Mutating an antibody Fv against an archaeal DUF1937 family protein

The target was an archaeal DUF1937 family protein, or possibly one domain of it: MTTYADKLITEDILDRMEKKWPTIAGQSKSKKSKSKIEYLAIPYMHENKFIMEFRAMVSDVISADLMKQGRLIYAPISACHHIAVKYGLPRDWEFWAAMDEEFIKACGKVLVITLKGWKESTGVTAEIKLAKKYGIPIEYIDPEPYIKL

The starting design was an antibody Fv: VH: QVQLVQSGGEVKKPGASVKVSCKASGYNFIFSAFSWVRQAPGQGLEWMGWINVYNGQTNYEQKFQGRVTMTTDTSTGTAYMELRSLTSDDTAVYYCARGAAKYFGPFGNTGMDVWGQGTTVTVSS VL: DIQLTQSPDSLAVSLGERATINCKSSQSLYDDYFEVIVLAWYQQKPGQPPKLLIYWASTRESGVPDRFSGSGSGTDFTLTISSLQAEDVAVYYCQQNYGGTITFGGGTKVDIK

Predicted starting complex, target first:
């Protein structure tokens, strides 16, 4: 069953897609802009669900601070955590890997949040390898100022 | 000044329900969790459960599973605890307490730093 | 379920003398992820809600007098009042929050001898 909110979202999305740029033959394809989007990598998956929630919150807080500074942040954990919890989606790297790779290929920098467990994280390890594979610079961010008491 | 102000005392009959409110002020409500703790006359402290305001997650003590519901209303900055199927053993003072991590740690790893004044619930036949 | 056992159940101490309260946990309270001991101490005076004194086993809450100190590690914890004052007559509780499930000790009543 389609709710009013579902219809509104669907129609708005479709309208924006139809009003997107017309294809200009040859011109837009001949110039590629270096992306300024920064991809935020943070450890997420943990057997203790309270630690997963904590990690998602740290992703939100760091993303918000960087956005206030005018940086262009994509944080996959902040974008997808509540969706995965609410609708029962897998949270492992295998399910998300293809989408994460496409975002990394398209971004201009990967930010690695060195939150405890990051070296052991399958996801963060894979994201670092993908950044290196595609020549995407990596910046390491200490989360301690955001979580220190 | 951080404050937790609870609703007034109640007298209930066995089988009824009670819903206690806890109005928070003086801080950003979404960055907190609330524990509910009760104390029967002459007895110690008994933890009932907590609710995380940020994500709505709850954790109830096993003894209260199925009888307790904890909620929050972010528009008013208020936490609620409802206890159903009351018996005389539920006669107690009920406290709400803020389980604030000093920044963004897990709930209550720094203890419960602010407490409400308590709400007396009396269950009599 | 983590059990906390406080001893003694009650304690009478002369003004100005040292009061020592023990709390024993059925398992370690060290959280290796956050690198803290998730044990707290509370004071409760008659007709009042509990008041937080100590968290992380040994960290004094803001506004708590220096005479209150916490110590211990692993499973054995101590609250010490170095020089008992009249206003320290109360019941004292330890509390753990390991793994997100909270329990309290049974309480220790401290009186003036």
């Amino acid at each position: 069953m389609t709710t009013y909110a579902d219809k509104l979202i669907t129609e708005d999305i479709l309208d924006r897609m139809e009003k997107k740029w017309p294809t200009i033959a040859g011109q837009s394809k001949s110039k590629k802009s270096k992306s300024k989007i920064e991809y935020l990598a943070i450890p997420y998956m943990h057997e203790n669900k309270f630690i997963m929630e904590f990690r998602a919150m740290v992703s939100d807080v760091i993303s918000a601070d960087l956005m206030k500074q005018g940086r262009l942040i994509y944080a996959p954990i902040s974008a997808c955590h509540h969706i995965a919890v609410k609708y029962g989606l897998p949270r492992d790297w295998e399910f998300w890997a293809a989408m994460d790779e496409e975002f990394i290929k398209a971004c201009g920098k990967v930010l690695v949040i060195t939150l405890k467990g990051w070296k052991e994280s399958t996801g963060v390890t894979a994201e670092i390898k993908l950044a290196k594979k595609y020549g995407i610079p990596i910046e390491y961010i200490d989360p301690e100022p955001y979580i220190k008491l | 000044q951080v404050q937790l102000v609870q609703s007034g005392g109640e007298v209930k009959k066995p089988g009824a329900s009670v819903k206690v409110s806890c109005k928070a002020s003086g801080y950003n409500f979404i960055f907190s969790a609330f524990s509910w703790v009760r104390q029967a006359p002459g007895q110690g402290l008994e933890w009932m459960g907590w609710i995380n305001v940020y994500n709505g997650q709850t954790n109830y003590e096993q003894k209260f599973q199925g009888r307790v519901t904890m909620t929050t209303d972010t528009s008013t900055g208020t936490a609620y605890m409802e206890l159903r199927s009351l018996t005389s053993d539920d006669t107690a003072v009920y406290y709400c307490a803020r389980g604030a991590a000093k920044y963004f740690g897990p709930f209550g790893n720094t203890g419960m730093d602010v407490w409400g004044q308590g709400t007396t619930v009396t269950v009599s036949s | 379920d983590i059990q906390l056992t406080q001893s003694p159940d009650s304690l009478a101490v002369s003004l100005g003398e040292r009061a020592t309260i023990n709390c024993k946990s059925s398992q370690s309270l060290y959280d290796d992820y956050f690198e803290v001991i998730v044990l707290a101490w509370y004071q409760q005076k008659p007709g009042q809600p509990p008041k937080l004194l100590i968290y992380w086993a040994s960290t004094r809450e803001s506004g708590v007098p220096d005479r209150f100190s916490g110590s211990g590690s692993g499973t054995d914890f101590t609250l010490t009042i170095s020089s008992l004052q009249a206003e320290d007559v109360a019941v004292y509780y330890c509390q753990q929050n390991y793994g997100g499930t909270i329990t309290f000790g049974g309480g220790t009543k401290v009186d003036i001898k």

Every structure, gain, loss and neutral result described here was computed, not measured. Residues are numbered sequentially along each chain.

The starting Fv sat over the target helix spanning Phe50 to Val61. In CDR-H2, heavy-chain Trp50 and Gln57 lay against target Phe50, heavy-chain Asn55 hydrogen-bonded to target Glu53, and heavy-chain Tyr54 touched target Met57 and hydrogen-bonded to Asp60. In CDR-H3, heavy-chain Lys102, Tyr103 and Phe104 met target Leu149, Ile147 and Met57, respectively. In CDR-L1, light-chain Phe34 covered target Phe54, light-chain Tyr33 reached target Ile51 and Arg55, and light-chain Asp32, Tyr33 and Glu35 held target Lys116 through hydrogen bonds and a salt bridge. Each design was compared with the parent, the best design up to that point.

The first design changed heavy-chain Phe104 to Leu and light-chain Asp31 to Phe, and was predicted to bind far better. Phe104 had contacted only target Met57. Leu104 also reached target Val58, Val61 and Ile147 and formed a backbone hydrogen bond with Ile147, while heavy-chain Lys102 gained one with target Leu149. Light-chain Phe31 met target Ile51, where Asp had made no stable contact. The smaller, branched Leu may have let CDR-H3 settle closer, though either mutation could have driven the gain. This became the parent.

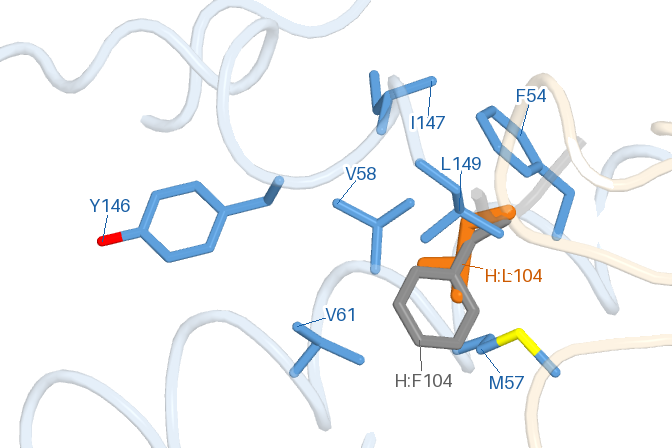
Heavy-chain Phe104 to Leu near target Met57, Val58, Val61 and Ile147, with the old side chain gray, the new one orange and target residues blue. Throughout, dashed lines are the polar contacts of just the one model drawn; the discussion ignores those that don't recur across predictions.

With heavy-chain Tyr54 to Asn and light-chain Gly99 to Trp, the predicted effect was negative. Asn54 kept neither the contact with target Met57 nor the hydrogen bond to Asp60. Trp99, in CDR-L3, rested against target Asn48, whereas Gly had only grazed Phe50, and the Fv shifted. The new contact apparently did not make up for the lost ones, and the parent was kept.

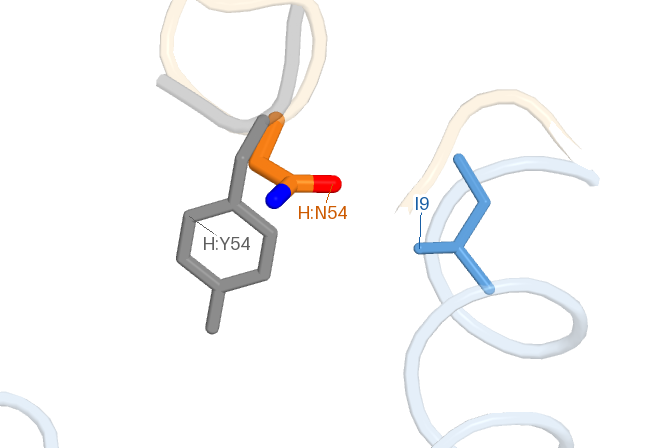
Heavy-chain Tyr54 to Asn with target Ile9, the old binder superimposed on the new pose.

Heavy-chain Gln57 to Leu with light-chain Asp32 to Glu was predicted to be advantageous. In the parent, Gln57 touched target Glu53; Leu57 touched both Glu53 and Phe50, offering a nonpolar surface to the aromatic ring. Glu32 retained the backbone hydrogen bond to target Lys116. The visible change was therefore at Leu57, although its effect was not isolated. Both mutations were carried forward.

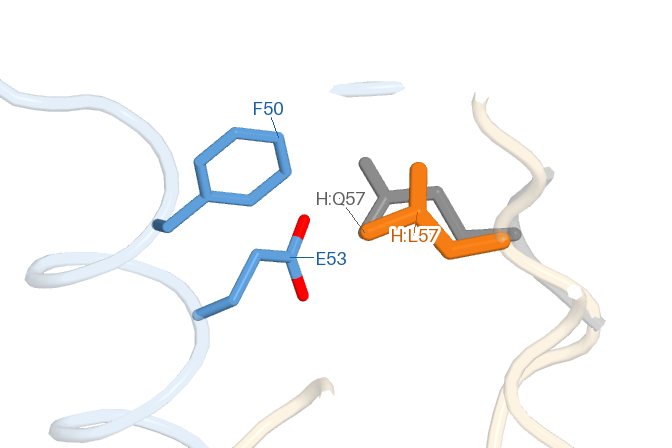
Heavy-chain Gln57 to Leu beside target Phe50 and Glu53, the old binder superimposed on the new pose.

Next came heavy-chain Leu104 to Phe and Phe107 to Glu, a pair predicted to be highly damaging. Phe104 kept target Met57 but lost Val58, Ile147, Leu149 and the backbone hydrogen bond. Glu107 gave up target Phe50, plausibly because a carboxylate is a poor partner for a nonpolar ring. Heavy-chain Tyr103 and Pro106 also lost contacts, with target Lys148 and Phe54 respectively. The design was dropped.

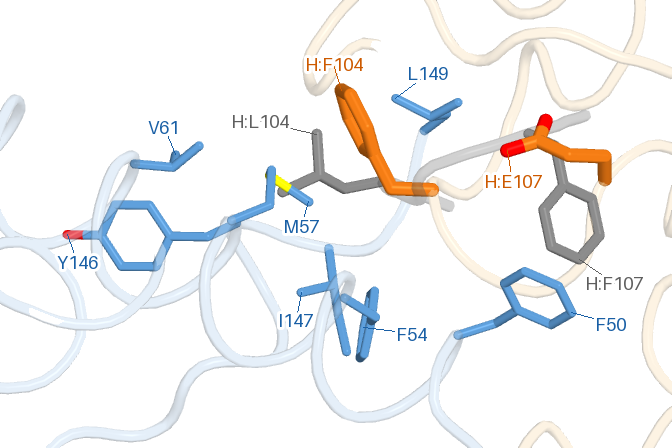
Heavy-chain Leu104 to Phe and Phe107 to Glu near target Phe50, Met57, Ile147 and Leu149.

The design with heavy-chain Phe107 to Trp and light-chain Phe31 to Leu was predicted to bind worse. Trp107 no longer held target Phe50, and Leu31 no longer held target Ile51. Both replacements were hydrophobic, so shape probably mattered at these positions as well. Both Phe residues stayed.

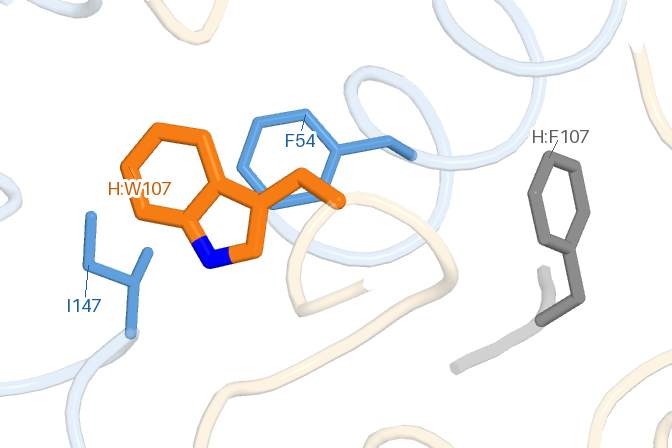
Heavy-chain Phe107 to Trp with target Phe54 and Ile147, the old binder superimposed on the new pose.

For light-chain Val38 to Met and Gly99 to Asp, the predicted effect was positive. Asp99 replaced a glancing contact with target Phe50 by a hydrogen bond to Asn48, whose amide is a natural donor for a carboxylate. Position 38 had no stable target contact before or after, so any contribution from Met went unexplained. Heavy-chain Phe31 lost target Val61 and heavy-chain Leu104 lost its side-chain contact with Ile147, yet this became the new parent.

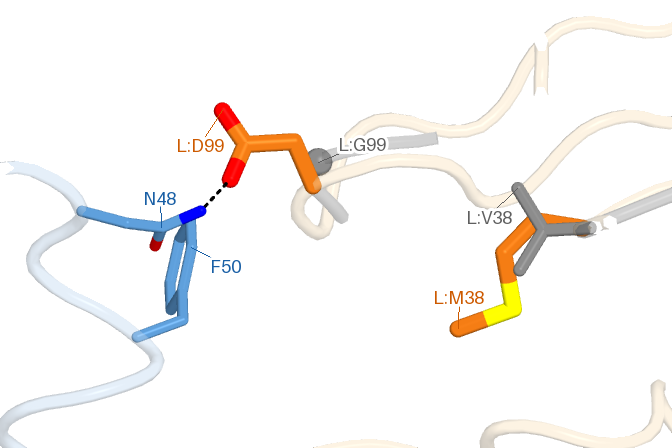
Light-chain Gly99 to Asp and Val38 to Met, shown with target Asn48 and Phe50.

Changing heavy-chain Leu57 to His and light-chain Tyr33 to Trp had a strongly negative predicted effect. His57 hydrogen-bonded to target Glu53 and reached Val85, but left Phe50. Trp33 stayed against target Ile51 and Lys116 and traded Phe54 for Arg55, but lost both hydrogen bonds to Lys116. The salt bridge from light-chain Glu35 to Lys116 disappeared too, suggesting that the larger ring disturbed this polar network. Neither mutation was kept.

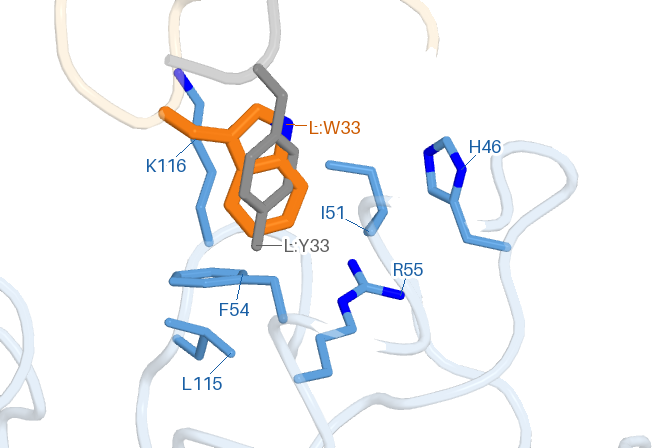
Light-chain Tyr33 to Trp among target Ile51, Phe54, Arg55 and Lys116.

Heavy-chain Leu104 to Phe, paired with light-chain Tyr33 to Glu, was predicted to bind far worse. The complex could not be modelled reliably, so the new contacts were unknown. The pair altered both the CDR-H3 residue on target Met57 and Val58 and the CDR-L1 ring linking target Ile51, Phe54 and Lys116. A possible attraction between Glu and Lys116 was evidently not enough, and the parent stood.

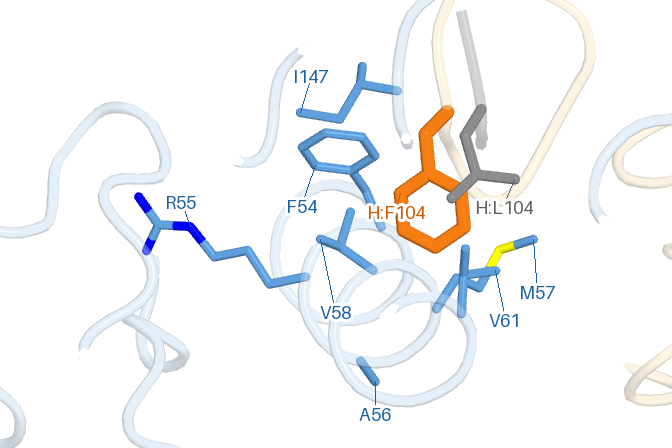
Heavy-chain Leu104 to Phe near target Met57, Val58 and Ile147, the variant superimposed on the parent's pose.

Heavy-chain Asn28 to Gly with light-chain Phe34 to Asn was predicted to be very damaging. No dependable binding arrangement emerged. Asn28, in CDR-H1, had no stable target contact in the parent, whereas Phe34 lay against target Phe54. Replacing that ring with a small amide was the likelier cause, though Gly could also have loosened CDR-H1. The design was set aside.

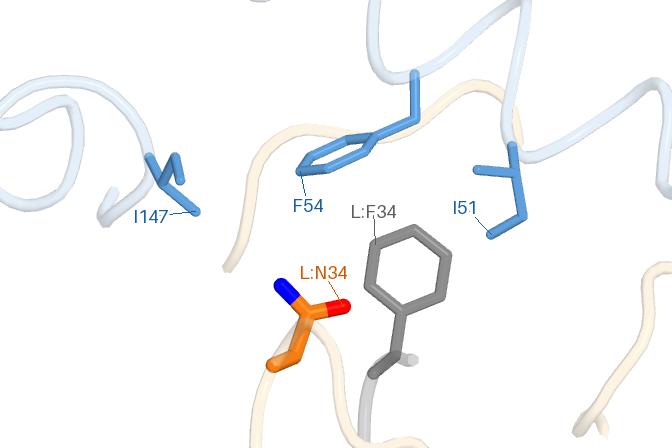
Light-chain Phe34 to Asn near target Ile51, Phe54 and Ile147.

The combination of heavy-chain Ile30 to Val and light-chain Gly100 to Asp was predicted to bind worse. Position 30 made no stable contact in either form. Where Gly100 had brushed target Phe50, Asp100 lay against it and formed a salt bridge with Lys49, but heavy-chain Leu57 lost Phe50. An exposed salt bridge may have been worth less than that hydrophobic contact. The parent was unchanged.

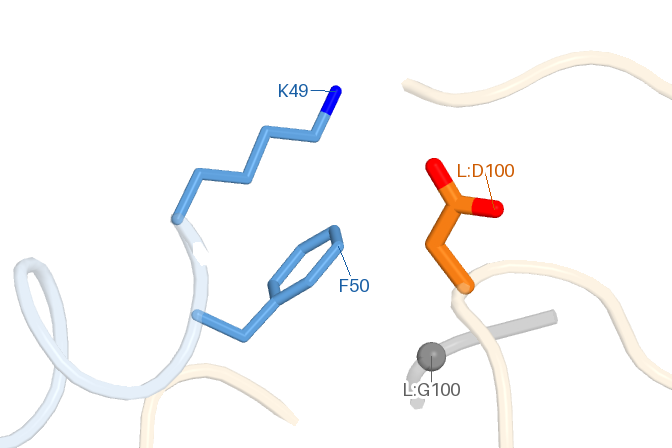
Light-chain Gly100 to Asp beside target Lys49 and Phe50.

For heavy-chain Phe31 to Ser and light-chain Phe34 to Met, the predicted effect was large and negative. Met34 still touched target Phe54, but the Fv moved. Ser31, unlike the Phe before it, engaged target Tyr4 and Ala5, and light-chain Tyr33 gained a hydrogen bond to target His46. Meanwhile, heavy-chain Tyr54 and Asn55 lost their hold on target Met57, Asp60 and Glu53, which probably outweighed those gains. Both mutations were discarded.

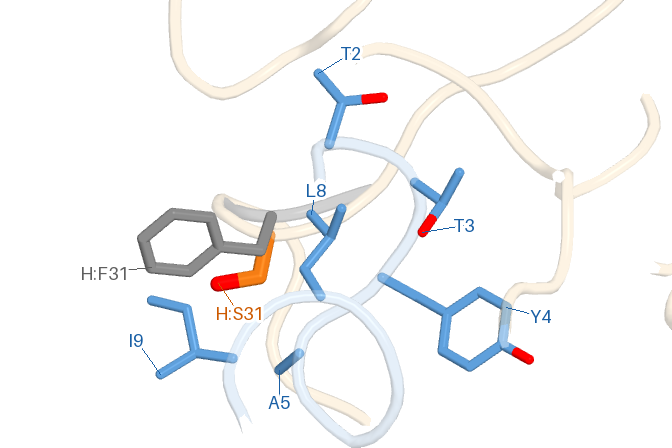
Heavy-chain Phe31 to Ser near target Tyr4 and Ala5, the old binder superimposed on the new pose.

Returning heavy-chain Leu104 to Phe and light-chain Phe31 to Asp gave a design predicted to bind much worse. In a shifted pose, Phe104 touched target Phe54, Met57 and Lys148 but lost Val58 and the backbone bond to Ile147, and Asp31 left target Ile51. Heavy-chain Lys102 lost its backbone bond to target Leu149, and heavy-chain Leu57 and Pro106 lost target Glu53. This supported keeping the first pair of mutations, without separating their effects.

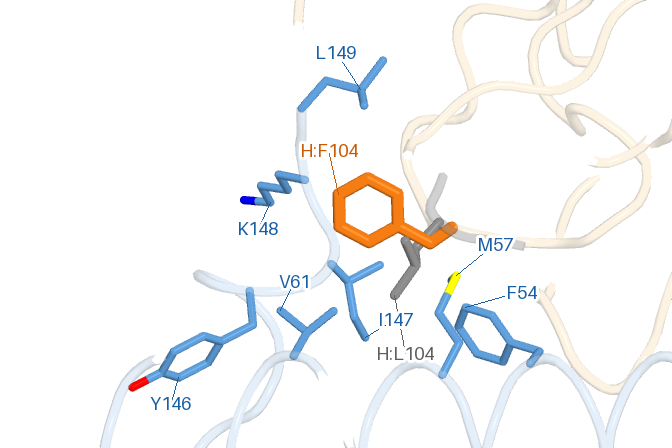
Heavy-chain Leu104 to Phe among target Phe54, Met57, Ile147 and Lys148.

Heavy-chain Tyr54 to Glu and light-chain Tyr33 to Arg were together predicted to be severely damaging. The model gave no trustworthy placement. Both rings had combined nonpolar contact with hydrogen bonding, and in the parent's pose the replacements would have brought like charges together: Glu near target Asp60, and Arg near target Arg55 and Lys116. Both Tyr residues were retained.

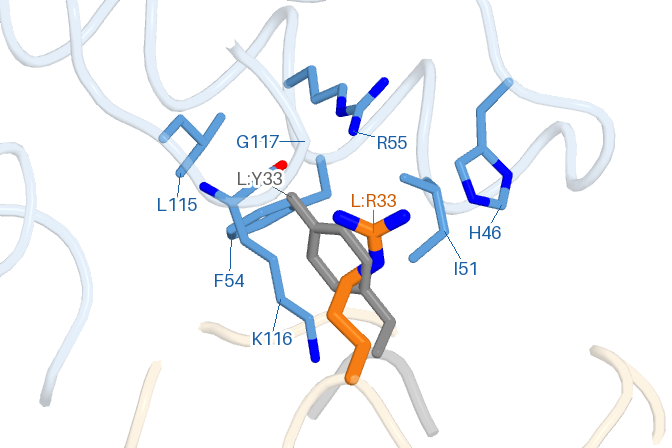
Light-chain Tyr33 to Arg near target Ile51, Arg55 and Lys116, the variant superimposed on the parent's pose.

Heavy-chain Ile30 to His with light-chain Asp99 to His was predicted to be tolerated, with about no net change. Position 30 again made no stable contact. His99 only skimmed target Asn48 and Phe50, losing the hydrogen bond, while heavy-chain Leu104 regained target Ile147. The Asn48 bond thus seemed replaceable, and the parent remained.

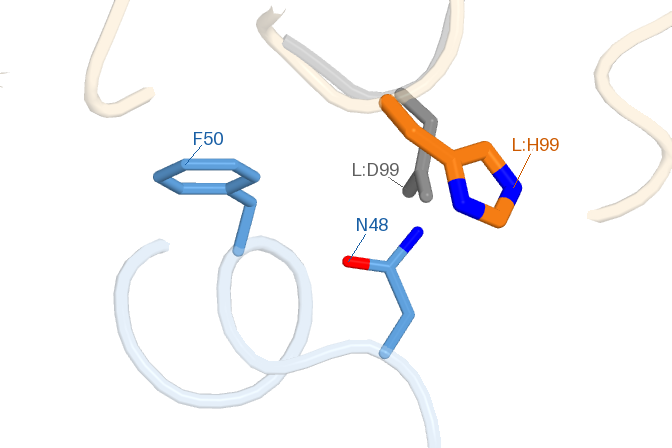
Light-chain Asp99 to His beside target Asn48 and Phe50.

With heavy-chain Tyr54 to Trp and Tyr103 to Ala, the Fv was predicted to bind far worse. Trp54 touched target Met57 and Asp60 without the hydrogen bond, and Ala103 lost target Ile147, only grazing Leu8 and Leu149. The pose shifted: heavy-chain Leu57 traded target Phe50 for Val85, and light-chain Phe31 gained target Asn48. Heavy-chain Lys102 and Pro106 lost target Leu149 and Phe54, respectively. The hydroxyl at 54 and the ring at 103 may both have helped position the Fv, and both were kept.

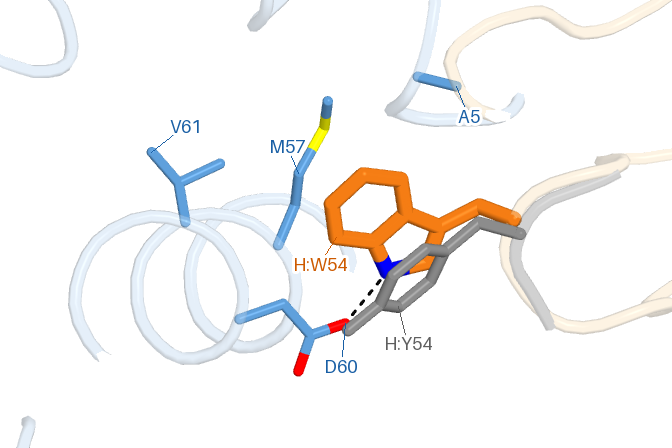
Heavy-chain Tyr54 to Trp near target Met57, Asp60 and Val61, the old binder superimposed on the new pose.

Heavy-chain Tyr54 to Asn with Pro106 to Ala had a strongly negative predicted effect. Asn54 touched target Met57 but made no bond to Asp60. Pro106 had nestled among target Phe50, Glu53, Phe54 and Met57, and Ala held none of them. The Fv shifted, and heavy-chain Leu57 lost target Phe50. Pro probably supplied both nonpolar surface and loop rigidity. The parent was kept.

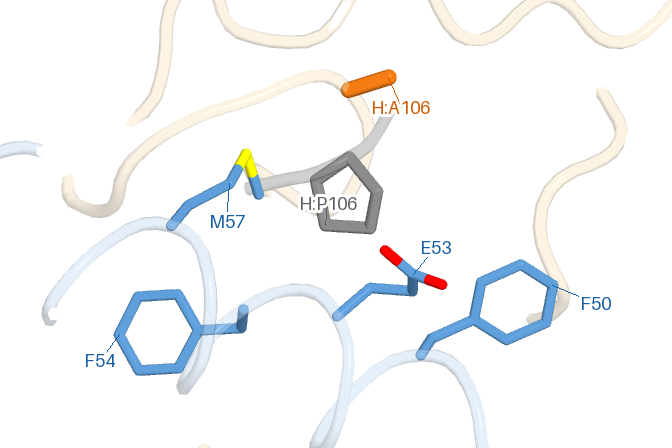
Heavy-chain Pro106 to Ala against target Phe50, Glu53, Phe54 and Met57.

The best design overall carried heavy-chain Gln57 to Leu and Phe104 to Leu, and light-chain Asp31 to Phe, Asp32 to Glu, Val38 to Met and Gly99 to Asp. It was predicted to bind far better than the start, with moderate confidence in the modelled interface.

Its sequence was: VH: QVQLVQSGGEVKKPGASVKVSCKASGYNFIFSAFSWVRQAPGQGLEWMGWINVYNGLTNYEQKFQGRVTMTTDTSTGTAYMELRSLTSDDTAVYYCARGAAKYLGPFGNTGMDVWGQGTTVTVSS VL: DIQLTQSPDSLAVSLGERATINCKSSQSLYFEYFEVIMLAWYQQKPGQPPKLLIYWASTRESGVPDRFSGSGSGTDFTLTISSLQAEDVAVYYCQQNYDGTITFGGGTKVDIK

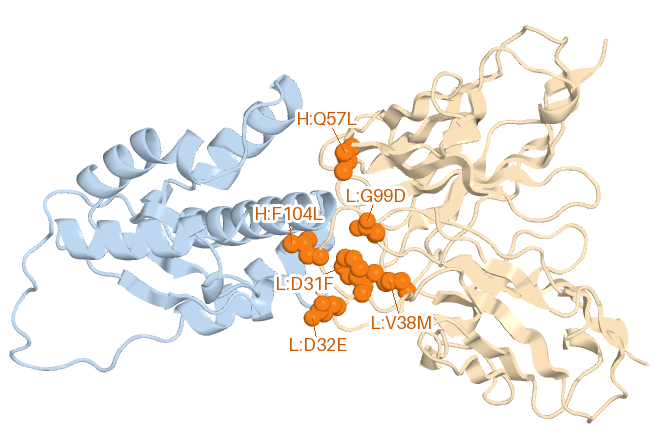
The final complex, with the target pale blue, the binder pale orange and side chains that differ from the start as orange spheres.

Although mutations were always tested in pairs, the predictions favored well-fitted nonpolar side chains along the target helix. These were heavy-chain Trp50, Leu57 and Phe107 around target Phe50, heavy-chain Pro106 against the helix face, and light-chain Phe31 and Phe34 on target Ile51 and Phe54. At heavy-chain 104 they favored a compact Leu on target Met57 and Val58, with CDR-H3 bonded to the backbone of target Ile147 and Leu149 and heavy-chain Tyr103 alongside Ile147. Tyr was preferred at heavy-chain 54, for target Met57 and Asp60, and at light-chain 33, for target Lys116, supported by light-chain Glu35. Light-chain 99 accepted Asp or His. The predictions argued against enlarging the interface rings to Trp, replacing them with small or charged residues, and adding peripheral contacts at the expense of the central hydrophobic ones.